Designing a minibinder for a GreA/GreB domain protein

The target is a bacterial protein containing a transcription elongation factor GreA/GreB C-terminal domain. Its binding site spans several strands, their neighboring loops and a short helical stretch.

Target sequence: MKKADLLKSVIDELTKSLQVLEKAARASHAEATHESSKAENKYDTRGLEAAYLAGGQARQVKEIMESIKIYEAMAPRNFGAEEPIDLAALVELEADGSRNIYFIGPRSGGLEVNYARKEIIVITPQSPLGSNLIGKKKGQRWKTQVGGNTINYHIVSVV

Starting binder: MSEEQKKLLKEFIKKLEIGENPEEIQRAFDAIAKKSANEEFYEIIYKAFQEFLEEWKVIVKKR

Predicted structure:
């Protein structure tokens, strides 16, 4: 597996999300500044709600732009069997019989990317799962408690 | 706990472990809570969500 192609897939997904959010933010801004939304009808709050949404959407767009820049500057890194998990690791993890593939990325936790016919989920080192993965190695097992429920993890592969 | 409830719990726990922003996890919690007719199941989901919020505050400070 080529990590550079995976990083490109991450950037492509972020770019798609950016385009969607930019359109939404522009639409919300246009609604907020629309003359009918700014009319003297004191009981019409649609303009105020649109302005709030546009501000939040614009912040999300900025965060995605920053994430794209970070991933564009990120060097691909391969991990050997004895190397502890760190940023840029691609980890296959079994949780109570279900397998998922995670990419340890600096930003955009939760992003889902399809690569090599597999779904890959980006997680950050600061997330609950990511923080427990950092420093561990292929083959390690551990348990965690979530709301009184025990989750059994097994690191199947790290590349 | 029913098979459906076990599936919902597993999916919610996965969402918590991935660590999406608290607002998205709150929406997931609300959706599950609305479907819960069982007080015991609701308490399990609520406890897991509250633990996430506490850990999220600590994790954010480490950044």
């Amino acid at each position: 597996m080529k990590k550079a192609d995976l990083l490109k897939s991450v950037i492509d997904e972020l770019t798609k999300s950016l385009q969607v959010l930019e359109k939404a933010a522009r639409a919300s801004h246009a609604e907020a500044t629309h003359e009918s939304s700014k009319a003297e009808n004191k009981y019409d709050t649609r303009g105020l709600e649109a302005a709030y949404l546009a501000g939040g959407q614009a912040r999300q767009v900025k965060e995605i732009m920053e994430s794209i820049k970070i991933y564009e500057a990120m060097a691909p890194r391969n991990f050997g069997a004895e190397e502890p998990i760190d940023l840029a690791a691609l980890v296959e993890l079994e949780a109570d019989g279900s397998r998922n593939i995670y990419f340890i990325g600096p930003r955009s936790g939760g992003l889902e990317v399809n690569y090599a016919r597999k779904e890959i989920i980006v997680i950050t080192p600061q997330s609950p799962l990511g923080s427990n993965l950092i420093g561990k190695k292929k083959g390690q097992r551990w348990k965690t408690q979530v709301g009184g429920n025990t989750i059994n993890y097994h690191i199947v592969s790290v590349v | 706990m029913s098979e459906e409830q076990k599936k919902l719990l597993k999916e919610f726990i996965k969402k918590l472990e991935i660590g999406e922003n608290p607002e998205e996890i709150q929406r997931a919690f609300d959706a599950i809570a609305k479907k819960s007719a069982n007080e015991e199941f609701y308490e399990i989901i609520y406890k897991a969500f509250q633990e996430f919020l506490e850990e999220w505050k600590v994790i954010v400070k480490k950044r």

All structures and binding effects here are computed, not measured. The binder has 63 residues, so residues numbered 100 or above are the target's. Each step mutates the template, meaning the best design so far.

Step 1. Problem: What does I44R do in helix 3? Solution: Predicted stability is about unchanged, and the mutation is dropped. I44 only grazes target G147 and N149. Arginine adds a hydrogen bond to N149, but with no evident benefit.

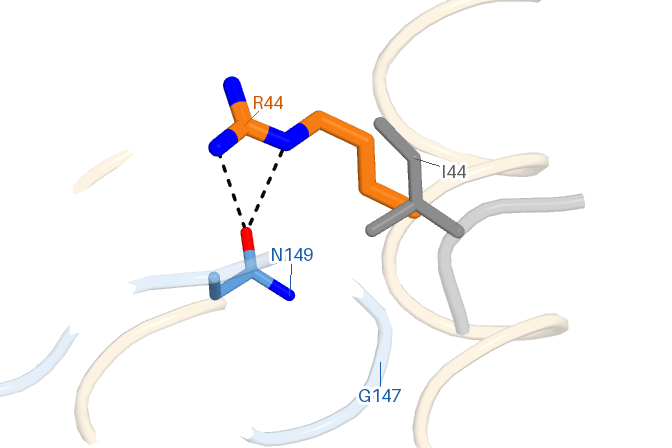
I44R beside target G147 and N149, with the old side chain gray, the new one orange and target residues blue. Each close-up shows one of several predicted models, with close polar atoms joined by dashes; a bond that most other predictions lack is treated as absent in the text.

Step 2. Problem: How does E17Y+G19V, in helix 1 and the following loop, fare? Solution: It is predicted to destabilize the complex. In the template, E17 shares a backbone hydrogen bond with target L129, lies against V146 and hydrogen-bonds to Y153, while G19 skims S127 and P128. The bulkier mutant cannot be placed reliably, so contacts cannot explain the loss.

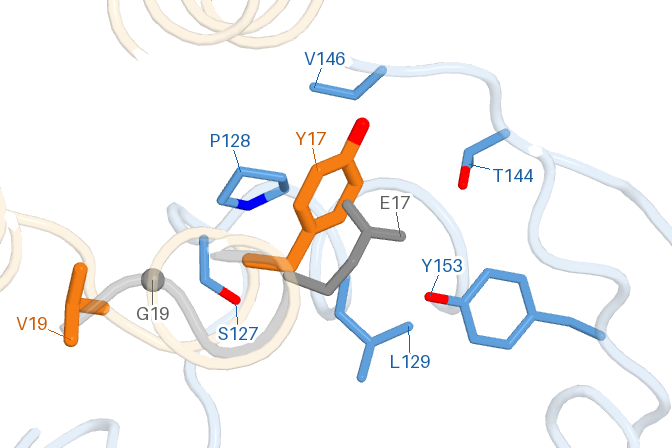
E17Y+G19V near target S127, P128, L129 and Y153.

Step 3. Problem: What follows from E20Q+E55M, in the loop and helix 3? Solution: A large predicted gain makes this the template. E20 hardly reaches target G110, whereas Q20 rests against G109 and T124 and hydrogen-bonds to T124. Position 55 only brushes P128 either way. Elsewhere, E17 engages L129 more closely and F52 meets V146, while several helix 1 contacts lapse. The contacts point to Q20, though neither mutation is tested alone.

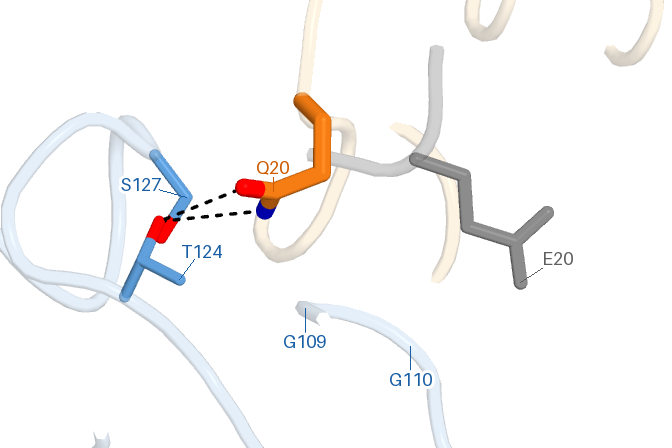
E20Q near target G109, G110 and T124.

Step 4. Problem: What about I18S+Q20M, in helix 1 and the loop? Solution: The predicted loss is large, and no dependable binding arrangement emerges. Serine lacks the hydrophobic bulk that I18 sets against target I123, and methionine cannot replace the amide of Q20, which hydrogen-bonds to T124. Either could be responsible.

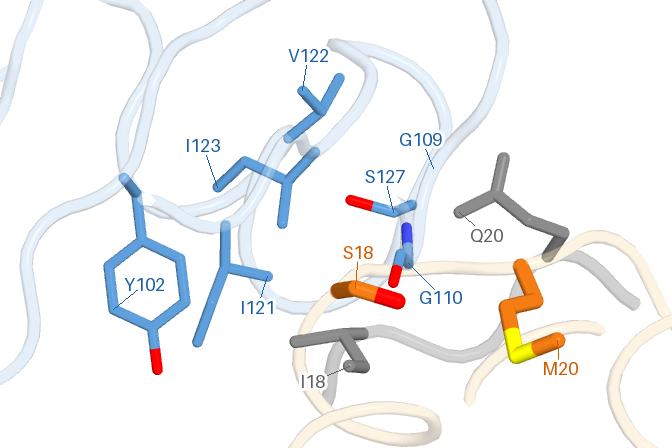
I18S+Q20M near target Y102, G109, I121 and I123.

Step 5. Problem: Does R63Q, at the binder's C-terminus, matter? Solution: It is predicted to be roughly neutral, and R63 stays. Arginine leans on target Q126, which glutamine scarcely reaches, and I59 leaves P128. These contacts appear to contribute little.

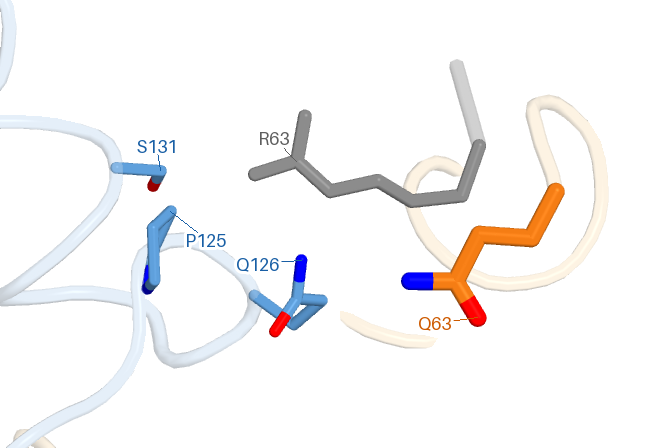
R63Q near target P125, Q126 and S131.

Step 6. Problem: How does E17S+K47A, in helices 1 and 3, compare? Solution: It is predicted to destabilize the complex greatly. Serine keeps the backbone-to-backbone bond with target L129 but loses the other L129 contacts and the Y153 hydrogen bond. Alanine largely gives up K47's contact with G147, and A48 parts from V146. This pair alone cannot apportion the loss.

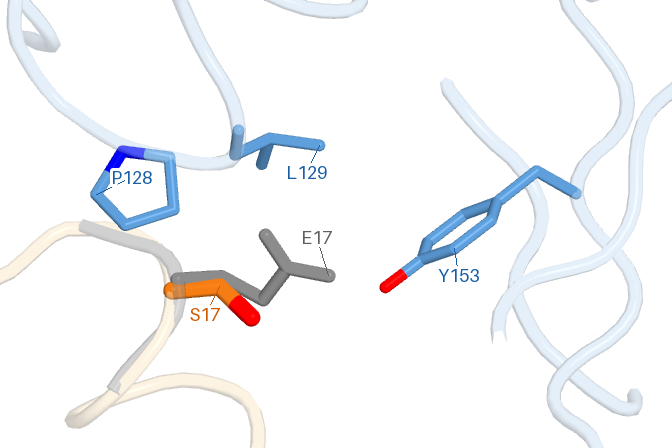
E17S near target P128, L129 and Y153.

Step 7. Problem: What does E17M+Q20H do to helix 1 and the loop? Solution: It brings a predicted loss. M17 lies against target P128, L129 and T144 but makes no bond to Y153. H20 retains G109 and loses T124. The added nonpolar contact seemingly fails to repay the missing hydrogen bonds.

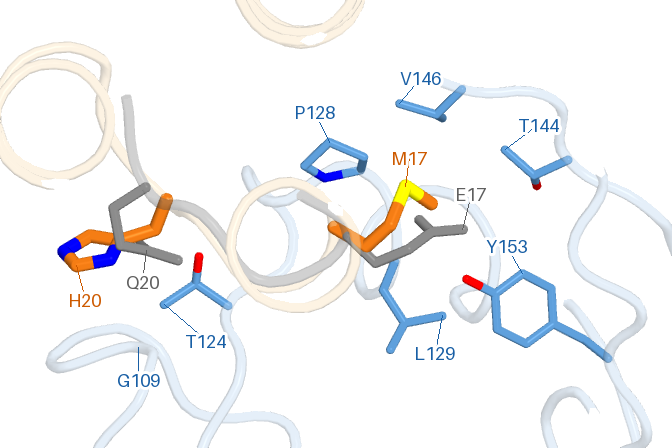
E17M+Q20H near target G109, T124, L129 and Y153.

Step 8. Problem: What happens with E17S alone? Solution: It is predicted to destabilize the complex. Only the backbone-to-backbone bond with target L129 survives, probably because serine is too short to reach Y153. The loss is smaller than in step 6, suggesting that K47A has its own cost there.

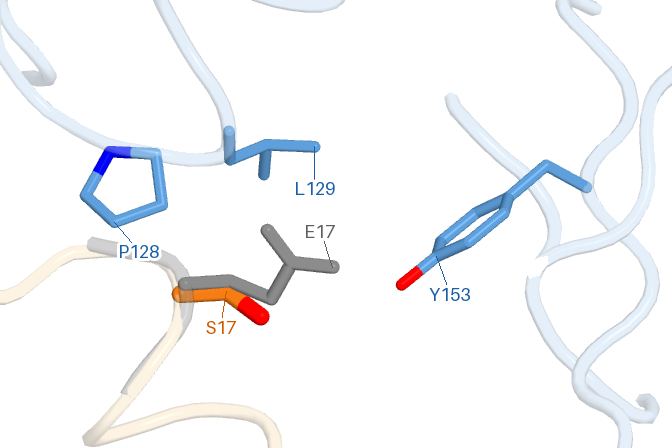
E17S beside target P128, L129 and Y153.

Step 9. Problem: How does K14H+F52Y, in helices 1 and 3, fare? Solution: The pair is predicted to stabilize the complex and joins the template. K14 merely skirts target N100, Y102 and I121, while the histidine ring rests on Y102 and hydrogen-bonds to it. Y52 keeps phenylalanine's contacts with P128 and V146, and E17 loses one bond to L129. H14 offers the likelier explanation, but is not isolated.

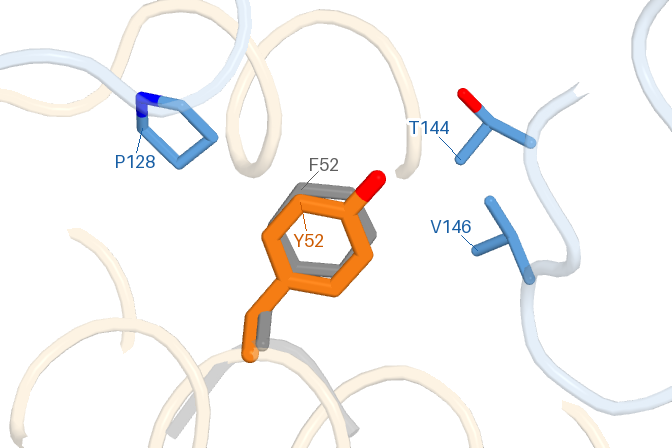
F52Y near target P128, T144 and V146.

Step 10. Problem: What is the effect of W56Q in helix 3? Solution: A large predicted loss follows. Tryptophan lies against target P128, a typical pairing of an aromatic ring with proline, whereas glutamine only grazes Q126 and P128. Q20 also loses its bond to T124, E17 its packing on L129 and I13 its contact with I151, so W56 may help seat this template.

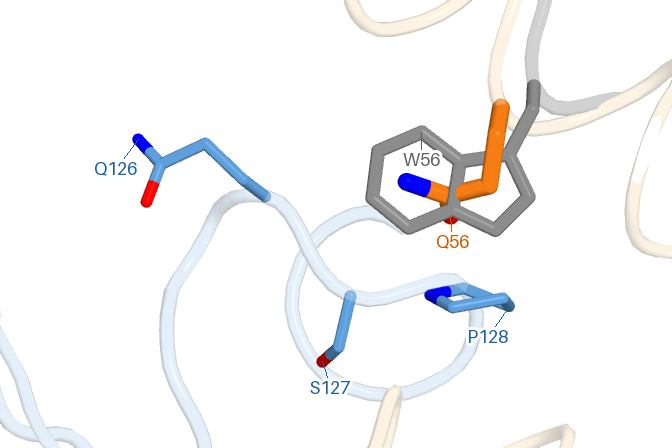
W56Q near target Q126, S127 and P128.

Step 11. Problem: What comes of E17T+R63Y, in helix 1 and at the C-terminus? Solution: It is predicted to destabilize the complex severely. T17 retains only the backbone bond to target L129, while Y63 meets Q126 as arginine does. I13, H14 and Y52 each lose packing too. Given step 8, shortening residue 17 is the likelier cause.

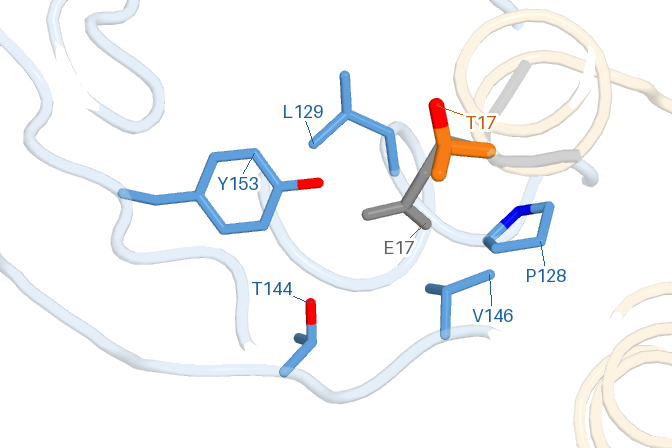
E17T near target L129, V146 and Y153.

Step 12. Problem: And I18T+R63T, in the same two regions? Solution: The result is a predicted loss. T18 still meets target I123, while T63 has no lasting contact. Since loosening position 63 costs little in step 5, a smaller, more polar residue beside hydrophobic I123 may be the cause, though the contacts do not settle it.

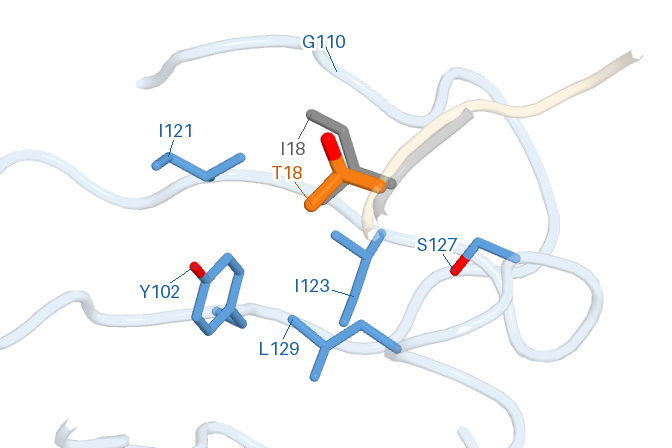
I18T near target Y102, I121 and I123.

Step 13. Problem: What does L16S+E17K do in helix 1? Solution: The predicted loss is large, and the binder's placement becomes uncertain. In the template, L16 lightly touches target P128 and V146, and E17 bonds to L129 and Y153. Lysine's side chain cannot accept a hydrogen bond as glutamate's can, and serine may weaken the helix.

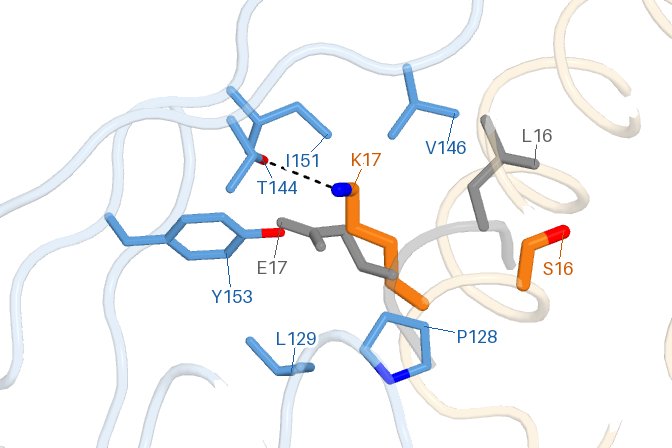
L16S+E17K near target P128, L129, V146 and Y153.

Step 14. Problem: How does Q20D, in the loop, compare? Solution: It gives a predicted gain and is carried forward. Aspartate keeps the hydrogen bond to target T124, adds one to the G109 backbone and nestles against T124, Q126 and S127. Some packing shifts elsewhere, with E17 moving from L129 to V146. The original glutamate has the same charge yet makes little contact, so a compact fit probably matters more than charge.

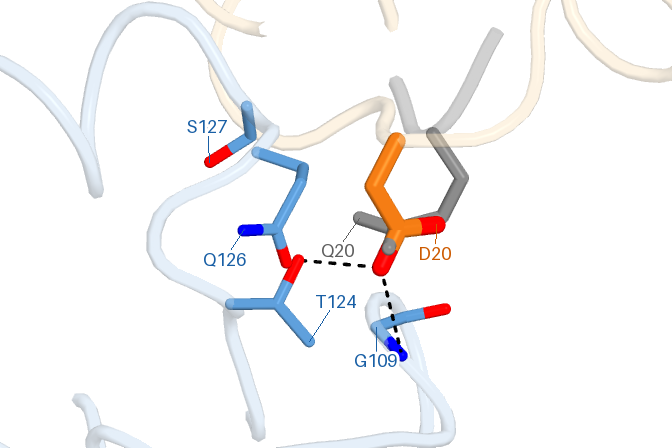
Q20D near target G109, T124, Q126 and S127.

Step 15. Problem: What follows from G19S+W56Q, in the loop and helix 3? Solution: Predicted stability hardly moves, and the template stands. Serine, like glycine, only skims the target. I18 gains contact with Y102, and D20 loses its G109 bond. In this template W56 just brushes Q126, while Q56 hydrogen-bonds to that residue's backbone. Having no P128 packing to lose may explain the contrast with step 10, although G19S could contribute.

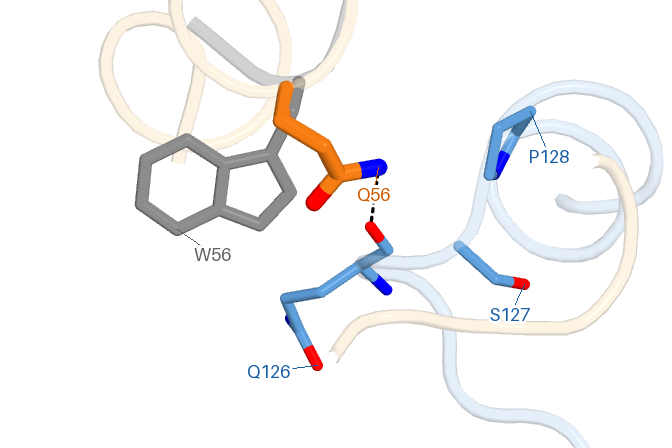
W56Q beside target Q126, S127 and P128.

Step 16. Problem: What happens with G19S+K47A, in the loop and helix 3? Solution: It is predicted to destabilize the complex. Contacts at positions 18 to 20 change as in step 15, but A47 also abandons target G147. Together with steps 6 and 8, this suggests that lysine's reach is useful.

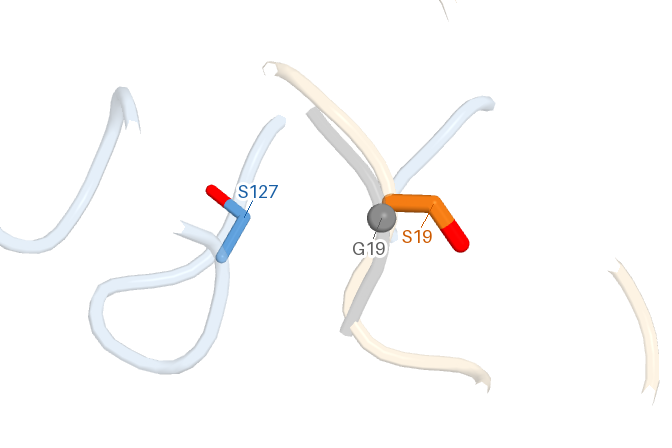
G19S near target S127.

The best design carries K14H+E20D+F52Y+E55M, with a confidently modelled interface and a large predicted gain over the start.

Final binder: MSEEQKKLLKEFIHKLEIGDNPEEIQRAFDAIAKKSANEEFYEIIYKAFQEYLEMWKVIVKKR

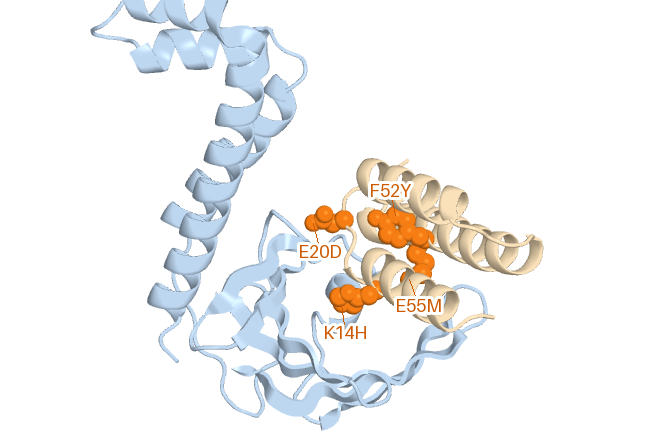
The final complex, with the target pale blue, the binder pale orange and side chains that differ from the start as orange spheres.

The predictions favor glutamate at binder position 17, bonding to target L129 and Y153, and a compact hydrogen-bond acceptor at 20, with aspartate fitting best beside G109 and T124. With less direct support, they favor hydrophobic I18 against I123, long K47 against G147 and H14 bonded to Y102. Largely nonpolar contacts complete the modelled interface: I13 and A48 on V146, and Y52, M55 and I59 around P128. Positions 44 and 63 appear more tolerant. The predictions argue against replacing E17, making position 18 polar, trimming K47, or removing W56 where it rests on P128.